# Reading an Antibody Interface on a Phage O-spanin

The target is O-spanin, a protein from a tailed phage (unclassified Caudoviricetes); such proteins sit in the bacterial outer membrane and help disrupt it when the host cell lyses.

Target sequence: MVRSLLFCAALSMLLTACDWPEPETVEKPYPVSVYVPAELRSCPGLPSVPGPDATQRDVADYIVRLHAVAKECKVNLDTVDQILRDHEATVAASREEG

The site is mostly helical. Within it, H67, K71, K74 and R85 can carry positive charge; E39, E72, D78, D81 and D86 carry negative charge; L40, V64, V75 and I83 offer greasy surface. The binder is an antibody Fv with a heavy chain (HC) and a light chain (LC), each numbered sequentially from its first residue.

Starting design: VH: QVQLQESGPGLVKPSETLSLTCTVSGGSISDDFIDWGWIRQPPGKGLEWIGSIDDFGLTFYNPSLKSRVTISVDTSKNQFSLKMNSMTAADTAVYYCARKDEKRPRGSDSYPRNAFAYWGQGTLVTVSS VL: QSALTQPPSVSGAPGQRVAISCTGSSANTKLIYLVHWYQQLPRTAPKLLIYGDNNRPSGVPDRFSGSQSGTSASLVITGLQPEDEADYFCQSLKRKGLINVFGTGTKVTVL

The two are predicted to dock like this:
């Protein structure tokens, strides 16, 4: 009994010492979340189209309001693009250093 | 490369209109996807955005100043201008013109977008009797 | 009133780390758009230092970095140098209307 227990313990220690692989540092891709505010993922509402009795001033006012909506929508998209580009650069840098 | 230079009077009387011009060199004021801005800084204080005009001529103004500010472009002179009515002592400040690009130049991955990357040297405007 | 809030001043010895916060006009105001940072040396125009969260224009040392969360942004200067003594301003857009808003400004003092 005691000799068999010592033999098993000694063999376990030898197998552990001889066959234990050093932990490999493995580069594993981890999902890294990115936050995009919900407000940036939509555009302002379009202005109402002028009616059939609209004046030239009414149409000009509509065009100005439409341009402002388009510009805000574009700035929102540009901001989302920048957030995603910054995230991609951070992930790329972590992979090269890790 | 792109340079901005403010010009205009350094002294304005109370209740009068300030008129400043920014001359653009090394680039065209008509280039696409650019906002041209006016920003001021009272002595010893912070920066305050006054307003901007984009490449389509659409103006955006600080709501606190909107009733007395007009920004315009003169493409033939490659300039944009600020007019501010009803000046008071509180309007004494260094006035800067600045440029904000909405889009990166083609072929650039790391160009400042949606930031004021170009500034004039500033011009001091004093409102005094 | 519409300014982003920054501490009036921060200081540090050469080689130290300093941080400058930038928050909406109230602690619960979200920063929806990206924050940009400007350095203003004495009697000079502001210069773009950091754009969009953490991008440095060409010529800006890597000891300058930015970060941004839902309620605030931060500019960090590591390895503080005497030439970093300047005023620093954050800037962003207000929700709706594309209104540019600057921070109240922070004076960095070295030593």

In the starting model, the HC lies mainly over H67, K71, K74 and the D78–R85 stretch, while the LC covers P37, E39, L40, V75 and D86. No protein described here has been made or tested: the structures and the binding outcomes are all computed.

## 1. HC D54L

HC D54, in CDR-H2, hydrogen-bonds to target H67 and forms a salt bridge with target K71. What happens when leucine takes its place?

Prediction: the mutant is much less likely to bind, by the model, so the starting design remains the best design so far. L54 is not placed with confidence. A likely reason is that leucine has no charge to offer K71.

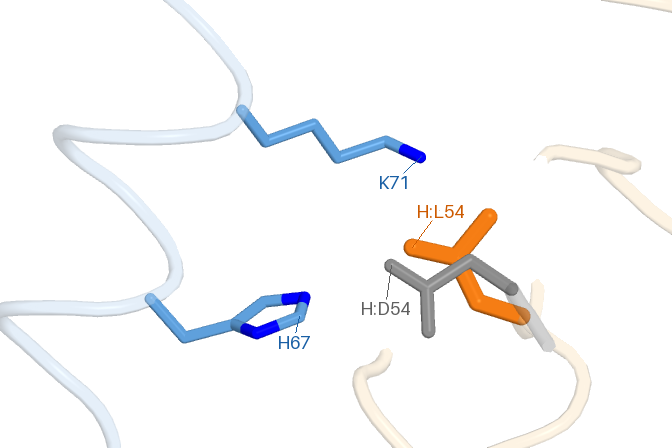
HC D54L laid onto the earlier design's pose, with target H67 and K71; old side chain gray, new one orange, target residues blue. In every panel, a dashed line is a polar contact in that particular model; the text follows the consensus of the predictions, so the two can differ.

## 2. HC D54A/F60W

Suppose D54 becomes alanine while its CDR-H2 neighbor F60, which rests against target K71, becomes tryptophan. Can a larger ring make up for a missing acid?

Prediction: this pair is predicted to impair binding severely, and the best design so far is unchanged. Neither new residue is confidently positioned. Losing the acid near K71 probably matters, though this mutant cannot separate the two substitutions.

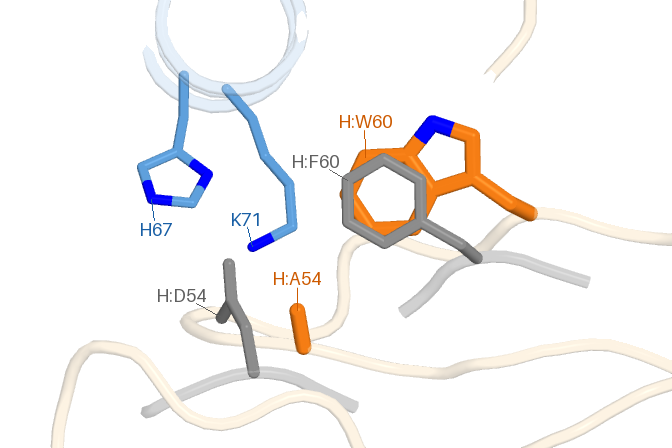
HC D54A and F60W, shown with target H67 and K71.

## 3. HC L58V/F60V

Two greasy CDR-H2 residues shrink together here. L58 lies against target H67 and A68, and F60 against K71. How much does their bulk count?

Prediction: binding is predicted to stay about the same, and the best design so far is kept. V58 still touches H67, V60 has no lasting contact, and HC R104 loses a hydrogen bond to target Q82. Perhaps this edge of the interface simply does not depend on large side chains.

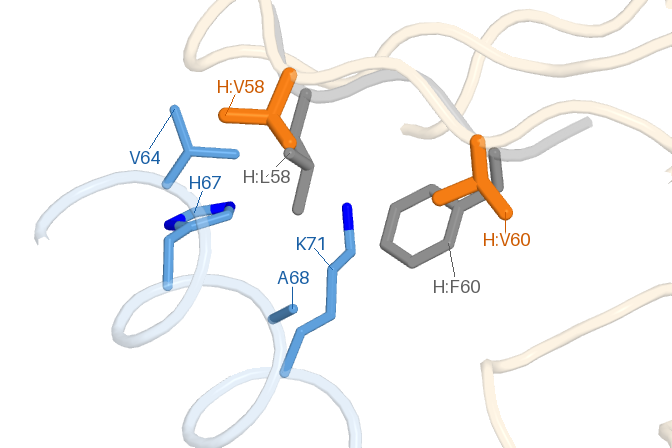
HC L58V and F60V, with target V64, H67, A68 and K71.

## 4. LC G52I

LC G52, in CDR-L2, has only a glancing contact with target D86. Does a greasy side chain add something useful there?

Prediction: the mutant is less likely to bind, by the model, and is not carried forward. I52 now packs against target Q82, but HC E102 loses its salt bridge with K74 and LC I32 its contact with E39. One plausible reason is that a greasy side chain gains little from polar glutamine.

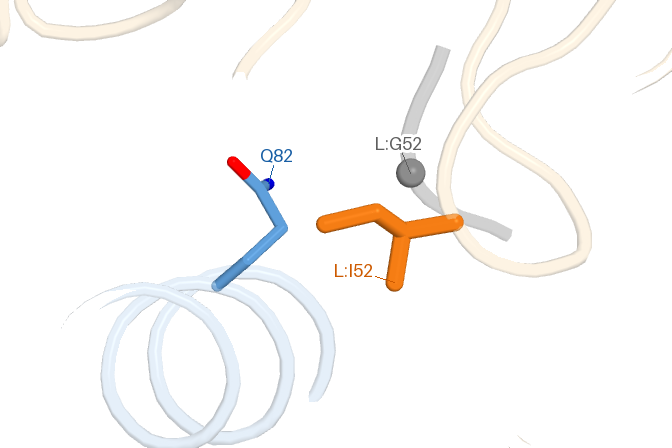
LC G52I beside target Q82.

## 5. LC Y33L

LC Y33, in CDR-L1, packs against target L40, V75, N76 and T79 and also hydrogen-bonds to N76. Is leucine, greasy but smaller, an adequate stand-in?

Prediction: the substitution is predicted to impair binding, leaving the best design so far in place. L33 keeps only a slight contact with L40. Leucine lacks both the aromatic ring and the hydroxyl, which likely explains the lost contacts.

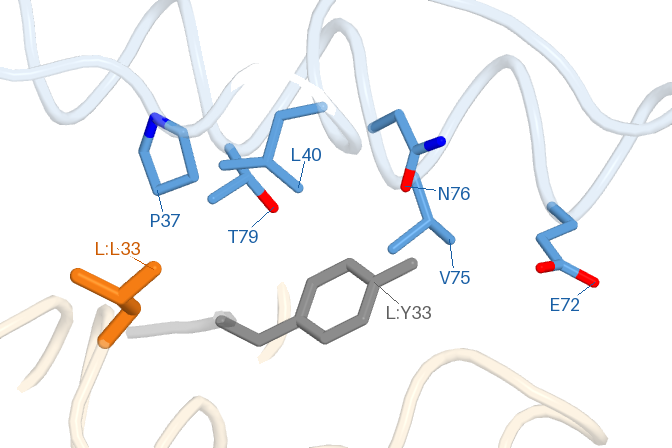
LC Y33L among target P37, L40, E72, V75, N76 and T79.

## 6. HC F56K

HC F56, in CDR-H2, packs against target H67. What if that aromatic ring gives way to a long, positively charged chain?

Prediction: this mutant is more likely to bind, by the model, and becomes the best design so far. K56 still packs against H67, and neighboring L58 now reaches K71, while R104 loses its hydrogen bond to Q82. Lysine's long carbon chain may preserve the packing, but the contacts do not clearly explain the gain.

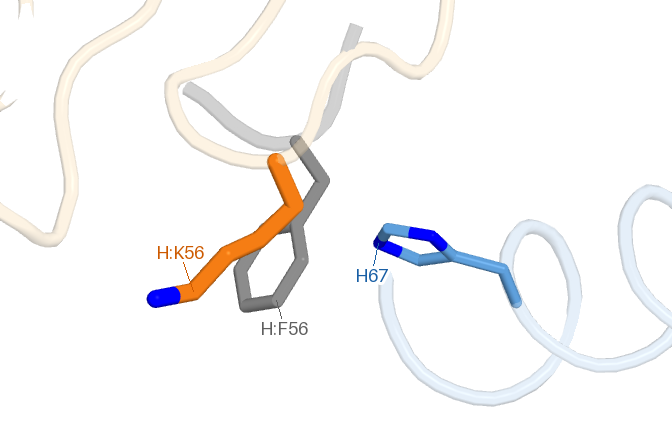
HC F56K next to target H67.

## 7. HC R113G/LC Y33L

From here HC K56 is in place. HC R113, in CDR-H3, forms a salt bridge with target D81 but sits near like-charged R85. LC Y33 has the same contacts as before. What if glycine replaces the first and leucine the second?

Prediction: the pair is predicted to impair binding, and the best design so far stands. G113 only grazes Q82, and L33 keeps L40 alone. The shrunken contact at LC 33 resembles that of Y33L by itself, so the lost ring may again contribute; the share due to R113G is unknown.

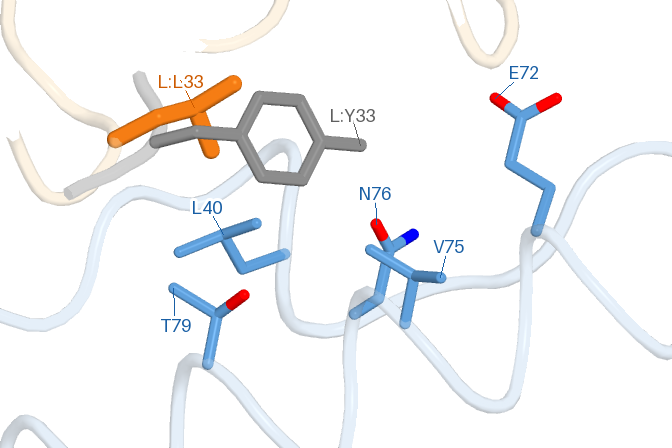
LC Y33L with target L40, E72, V75, N76 and T79.

## 8. HC R113K/LC R95L

Lysine keeps the positive charge at HC 113. On the LC, R95 in CDR-L3 packs against target E39 and pairs with its charge; leucine cannot pair. Where does that leave the interface?

Prediction: the mutant is much less likely to bind, by the model, and is set aside. K113 finds no lasting contact, L95 turns to L40, and LC I32 loses both E39 and L40. The missing charge pair with E39 may hurt, but the two substitutions are not separated.

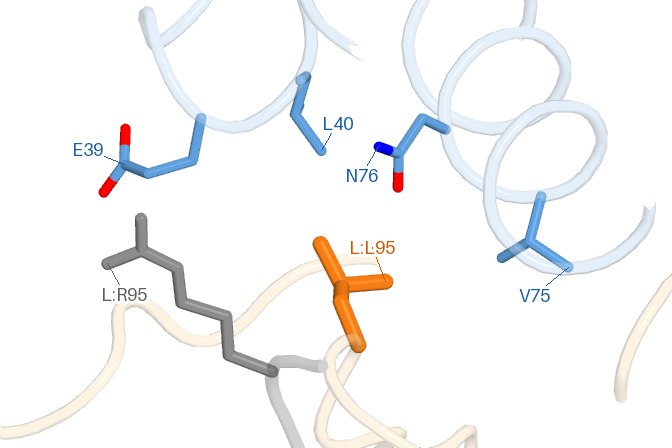
LC R95L with target E39, L40, V75 and N76.

## 9. LC L98V

LC L98, in CDR-L3, packs against target K71 and E72. Does it matter if the side chain loses one carbon?

Prediction: yes, the substitution is predicted to impair binding, and the best design so far does not change. V98 makes only a faint contact with K71, and HC D54 and L58 lose their packing on that lysine. Valine is probably too short to fill the same space.

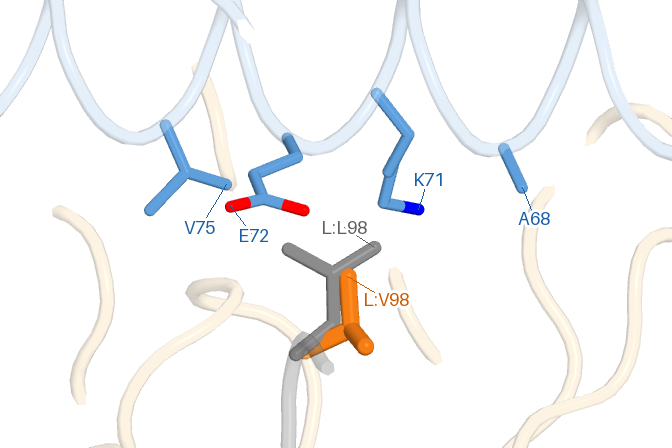
LC L98V with target A68, K71, E72 and V75.

## 10. HC K56Y/R113I

Now an aromatic ring returns at HC 56, where K56 packs against target H67, and R113 gives up its salt bridge with D81 for a greasy isoleucine. Which way does the balance tip?

Prediction: barely either way; predicted binding is about the same, and the best design so far is retained. Y56 still packs against H67, and I113 packs against D78. HC R104 regains its bond to Q82, while E102 loses its salt bridge with K74. Gains and losses may offset each other, so neither position can be judged alone.

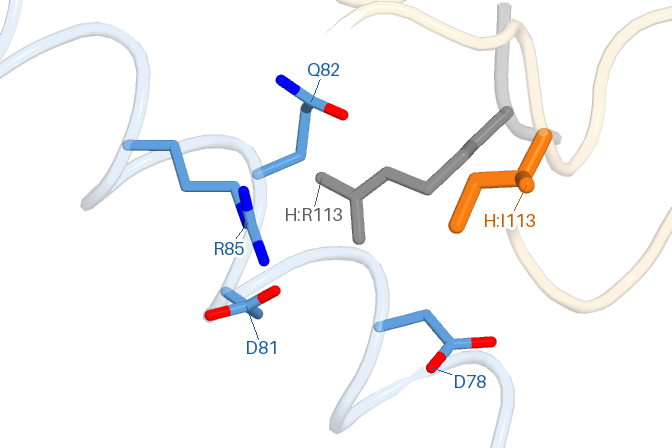
HC R113I with target D78, D81, Q82 and R85.

## 11. HC D35N/LC I32H

HC D35, in CDR-H1, forms a salt bridge with target K71. LC I32, in CDR-L1, packs against E39 and L40. Can asparagine and histidine fill these roles?

Prediction: the pair is predicted to impair binding severely, so it goes no further. Neither new residue is placed confidently. Asparagine is close to aspartate in size but uncharged, which may weaken the hold on K71; how much I32H adds is unclear.

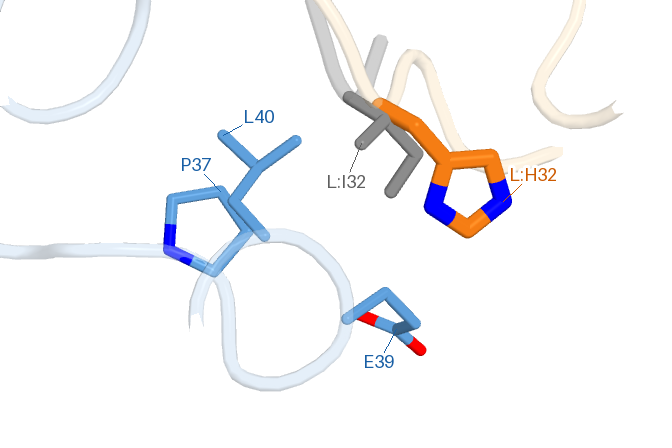
LC I32H near target P37, E39 and L40.

## 12. HC F60W

HC F60 packs against target K71. What does the larger tryptophan do when it is the only substitution?

Prediction: the mutant is about as likely to bind as before, by the model, and the best design so far holds its place. W60 keeps the contact with K71, though HC D109 loses a salt bridge with R85. Both residues are large and aromatic, a likely reason for so little change.

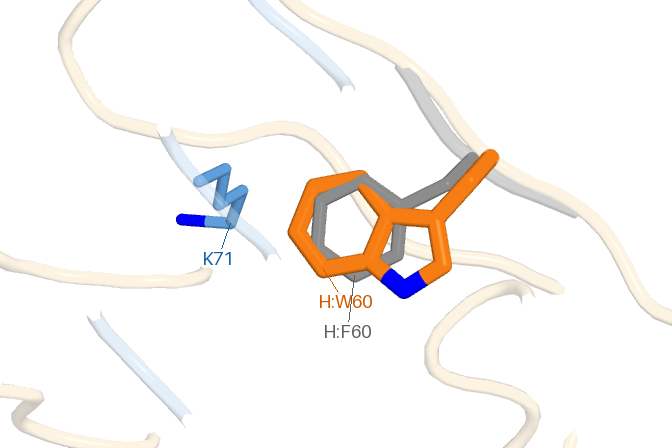
HC F60W against target K71.

## 13. HC R104H/LC N55H

HC R104, in CDR-H3, pairs with target D81 yet packs against R85, which has the same charge. LC N55, in CDR-L2, hydrogen-bonds to D86. What if both become histidine?

Prediction: this pair is predicted to improve binding and becomes the best design so far. H104 has no lasting contact; H55 keeps the hydrogen bond to D86 and also packs against it. Less repulsion near R85 may help, as may the fuller contact at D86, but the substitutions were not tried separately.

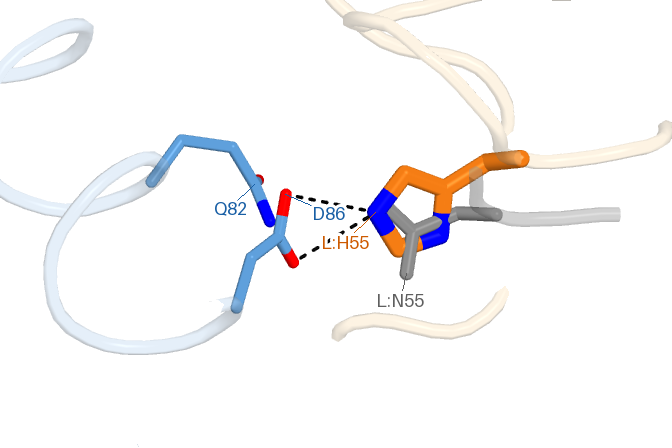
LC N55H with target Q82 and D86.

## 14. HC D54N/LC I32D

The best design so far now carries K56 and H104 on the HC and H55 on the LC. D54 packs against and pairs with target K71; LC I32 packs against P37, E39 and L40. What follows if the acid turns neutral and the greasy residue turns acidic?

Prediction: the mutant is much less likely to bind, by the model, and is not adopted. The binder settles differently on the target, with N54 hydrogen-bonding to target Y35 and D32 packing against V75. An acid at LC 32 would sit poorly near E39, a possible reason for the shift, though D54N may also drive it.

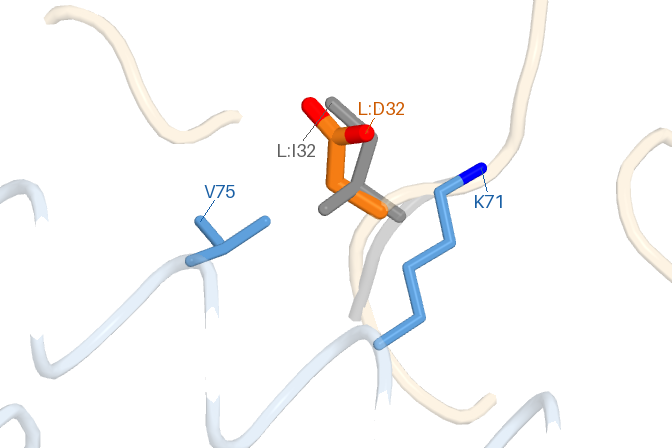
LC I32D with target K71 and V75, the old binder laid onto the new pose.

## 15. LC L98I

LC L98 packs against target K71, E72 and V75. Isoleucine has the same number of carbons, arranged differently. Is shape alone enough to matter?

Prediction: the substitution is predicted to impair binding severely, and the best design so far stays. I98 keeps E72 and V75 but loses K71, while HC K103 loses its contacts with K74, D78 and D81. Isoleucine, like valine, branches close to the backbone, which may suit this spot poorly.

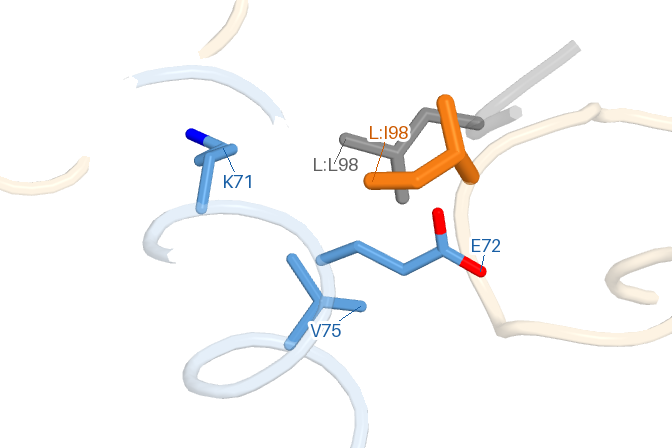
LC L98I with target K71, E72 and V75.

## 16. HC R113K/LC L93F

HC R113 now hydrogen-bonds to target Q82, and LC L93, in CDR-L3, lies at the margin of V75. Do a lysine and a larger ring serve better?

Prediction: the pair is much less likely to bind, by the model, so nothing is carried forward. K113 only skims Q82. F93 does pack against V75, but LC I32 loses P37, E39 and L40. The bulkier ring may disturb its surroundings; the mutant does not settle which substitution is responsible.

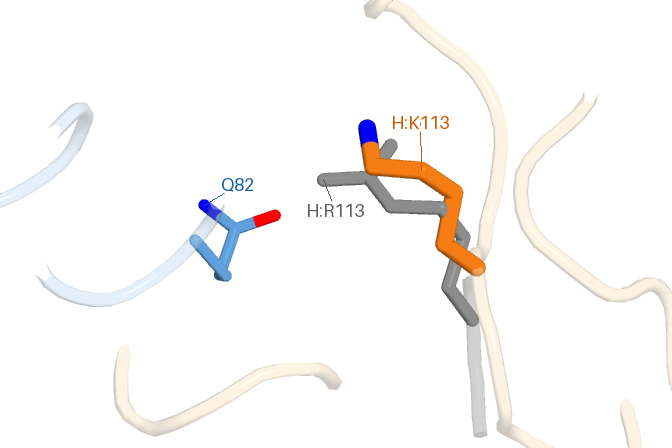
HC R113K beside target Q82.

## 17. HC D54N

HC D54 packs against target K71 and forms a salt bridge with it. Asparagine nearly matches its size without its charge. Is that close enough?

Prediction: no, the substitution alone is predicted to impair binding severely, and the best design so far remains. N54 has no confident placement. Since size hardly changes, the missing negative charge is the likeliest reason.

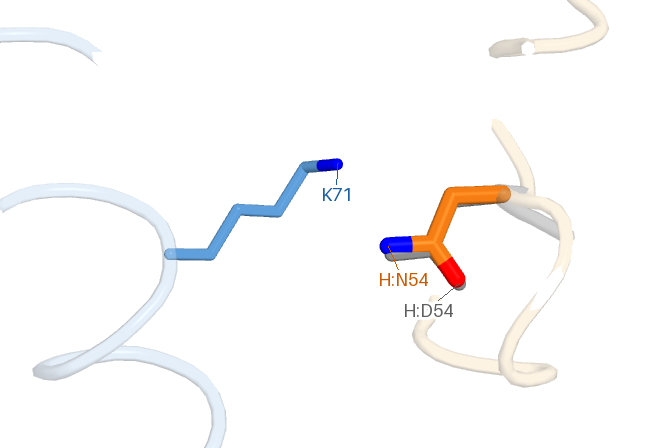
HC D54N laid onto the earlier design's pose, with target K71.

## The final design

The overall best is the mutant from trial 13, carrying HC F56K/R104H and LC N55H. It is predicted to bind far better than the starting design, though its modelled interface is only moderately confident.

Final design: VH: QVQLQESGPGLVKPSETLSLTCTVSGGSISDDFIDWGWIRQPPGKGLEWIGSIDDKGLTFYNPSLKSRVTISVDTSKNQFSLKMNSMTAADTAVYYCARKDEKHPRGSDSYPRNAFAYWGQGTLVTVSS VL: QSALTQPPSVSGAPGQRVAISCTGSSANTKLIYLVHWYQQLPRTAPKLLIYGDNHRPSGVPDRFSGSQSGTSASLVITGLQPEDEADYFCQSLKRKGLINVFGTGTKVTVL

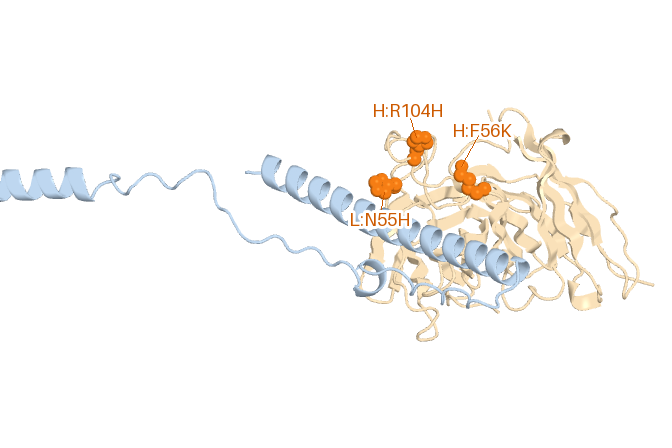
The whole final complex, target pale blue and binder pale orange, with the side chains that differ from the start as orange spheres.

## What this target wants from a binder

The predictions favor negative charge facing K71. HC D54 is the clearest case: leucine and asparagine each fail badly alone, and alanine does so alongside F60W. HC D35 appears to play a similar part, but its only test came with LC I32H. HC E102 also pairs with K71 and K74, though it was never changed.

On the LC, they favor a tyrosine at 33, with its ring and hydroxyl, and a leucine at 98, where both valine and isoleucine do worse. A greasy residue at LC 32 looks suitable beside L40, but both polar replacements came with HC changes. Isoleucine at LC 52 is best avoided.

Other positions are more forgiving. HC 60 accepts tryptophan, and valine when paired with L58V. Lysine at HC 56 is favored over the original phenylalanine. Histidines at HC 104 and LC 55 are favored as a pair, with credit undivided. HC 113 stays unresolved: both lysine mutants fare badly, yet each carries an LC change, and isoleucine alongside K56Y leaves predicted binding about the same.

In short, the predictions favor keeping acids over K71 and well-shaped greasy or aromatic side chains around L40 and V75, and avoiding swaps that remove that charge or alter that shape.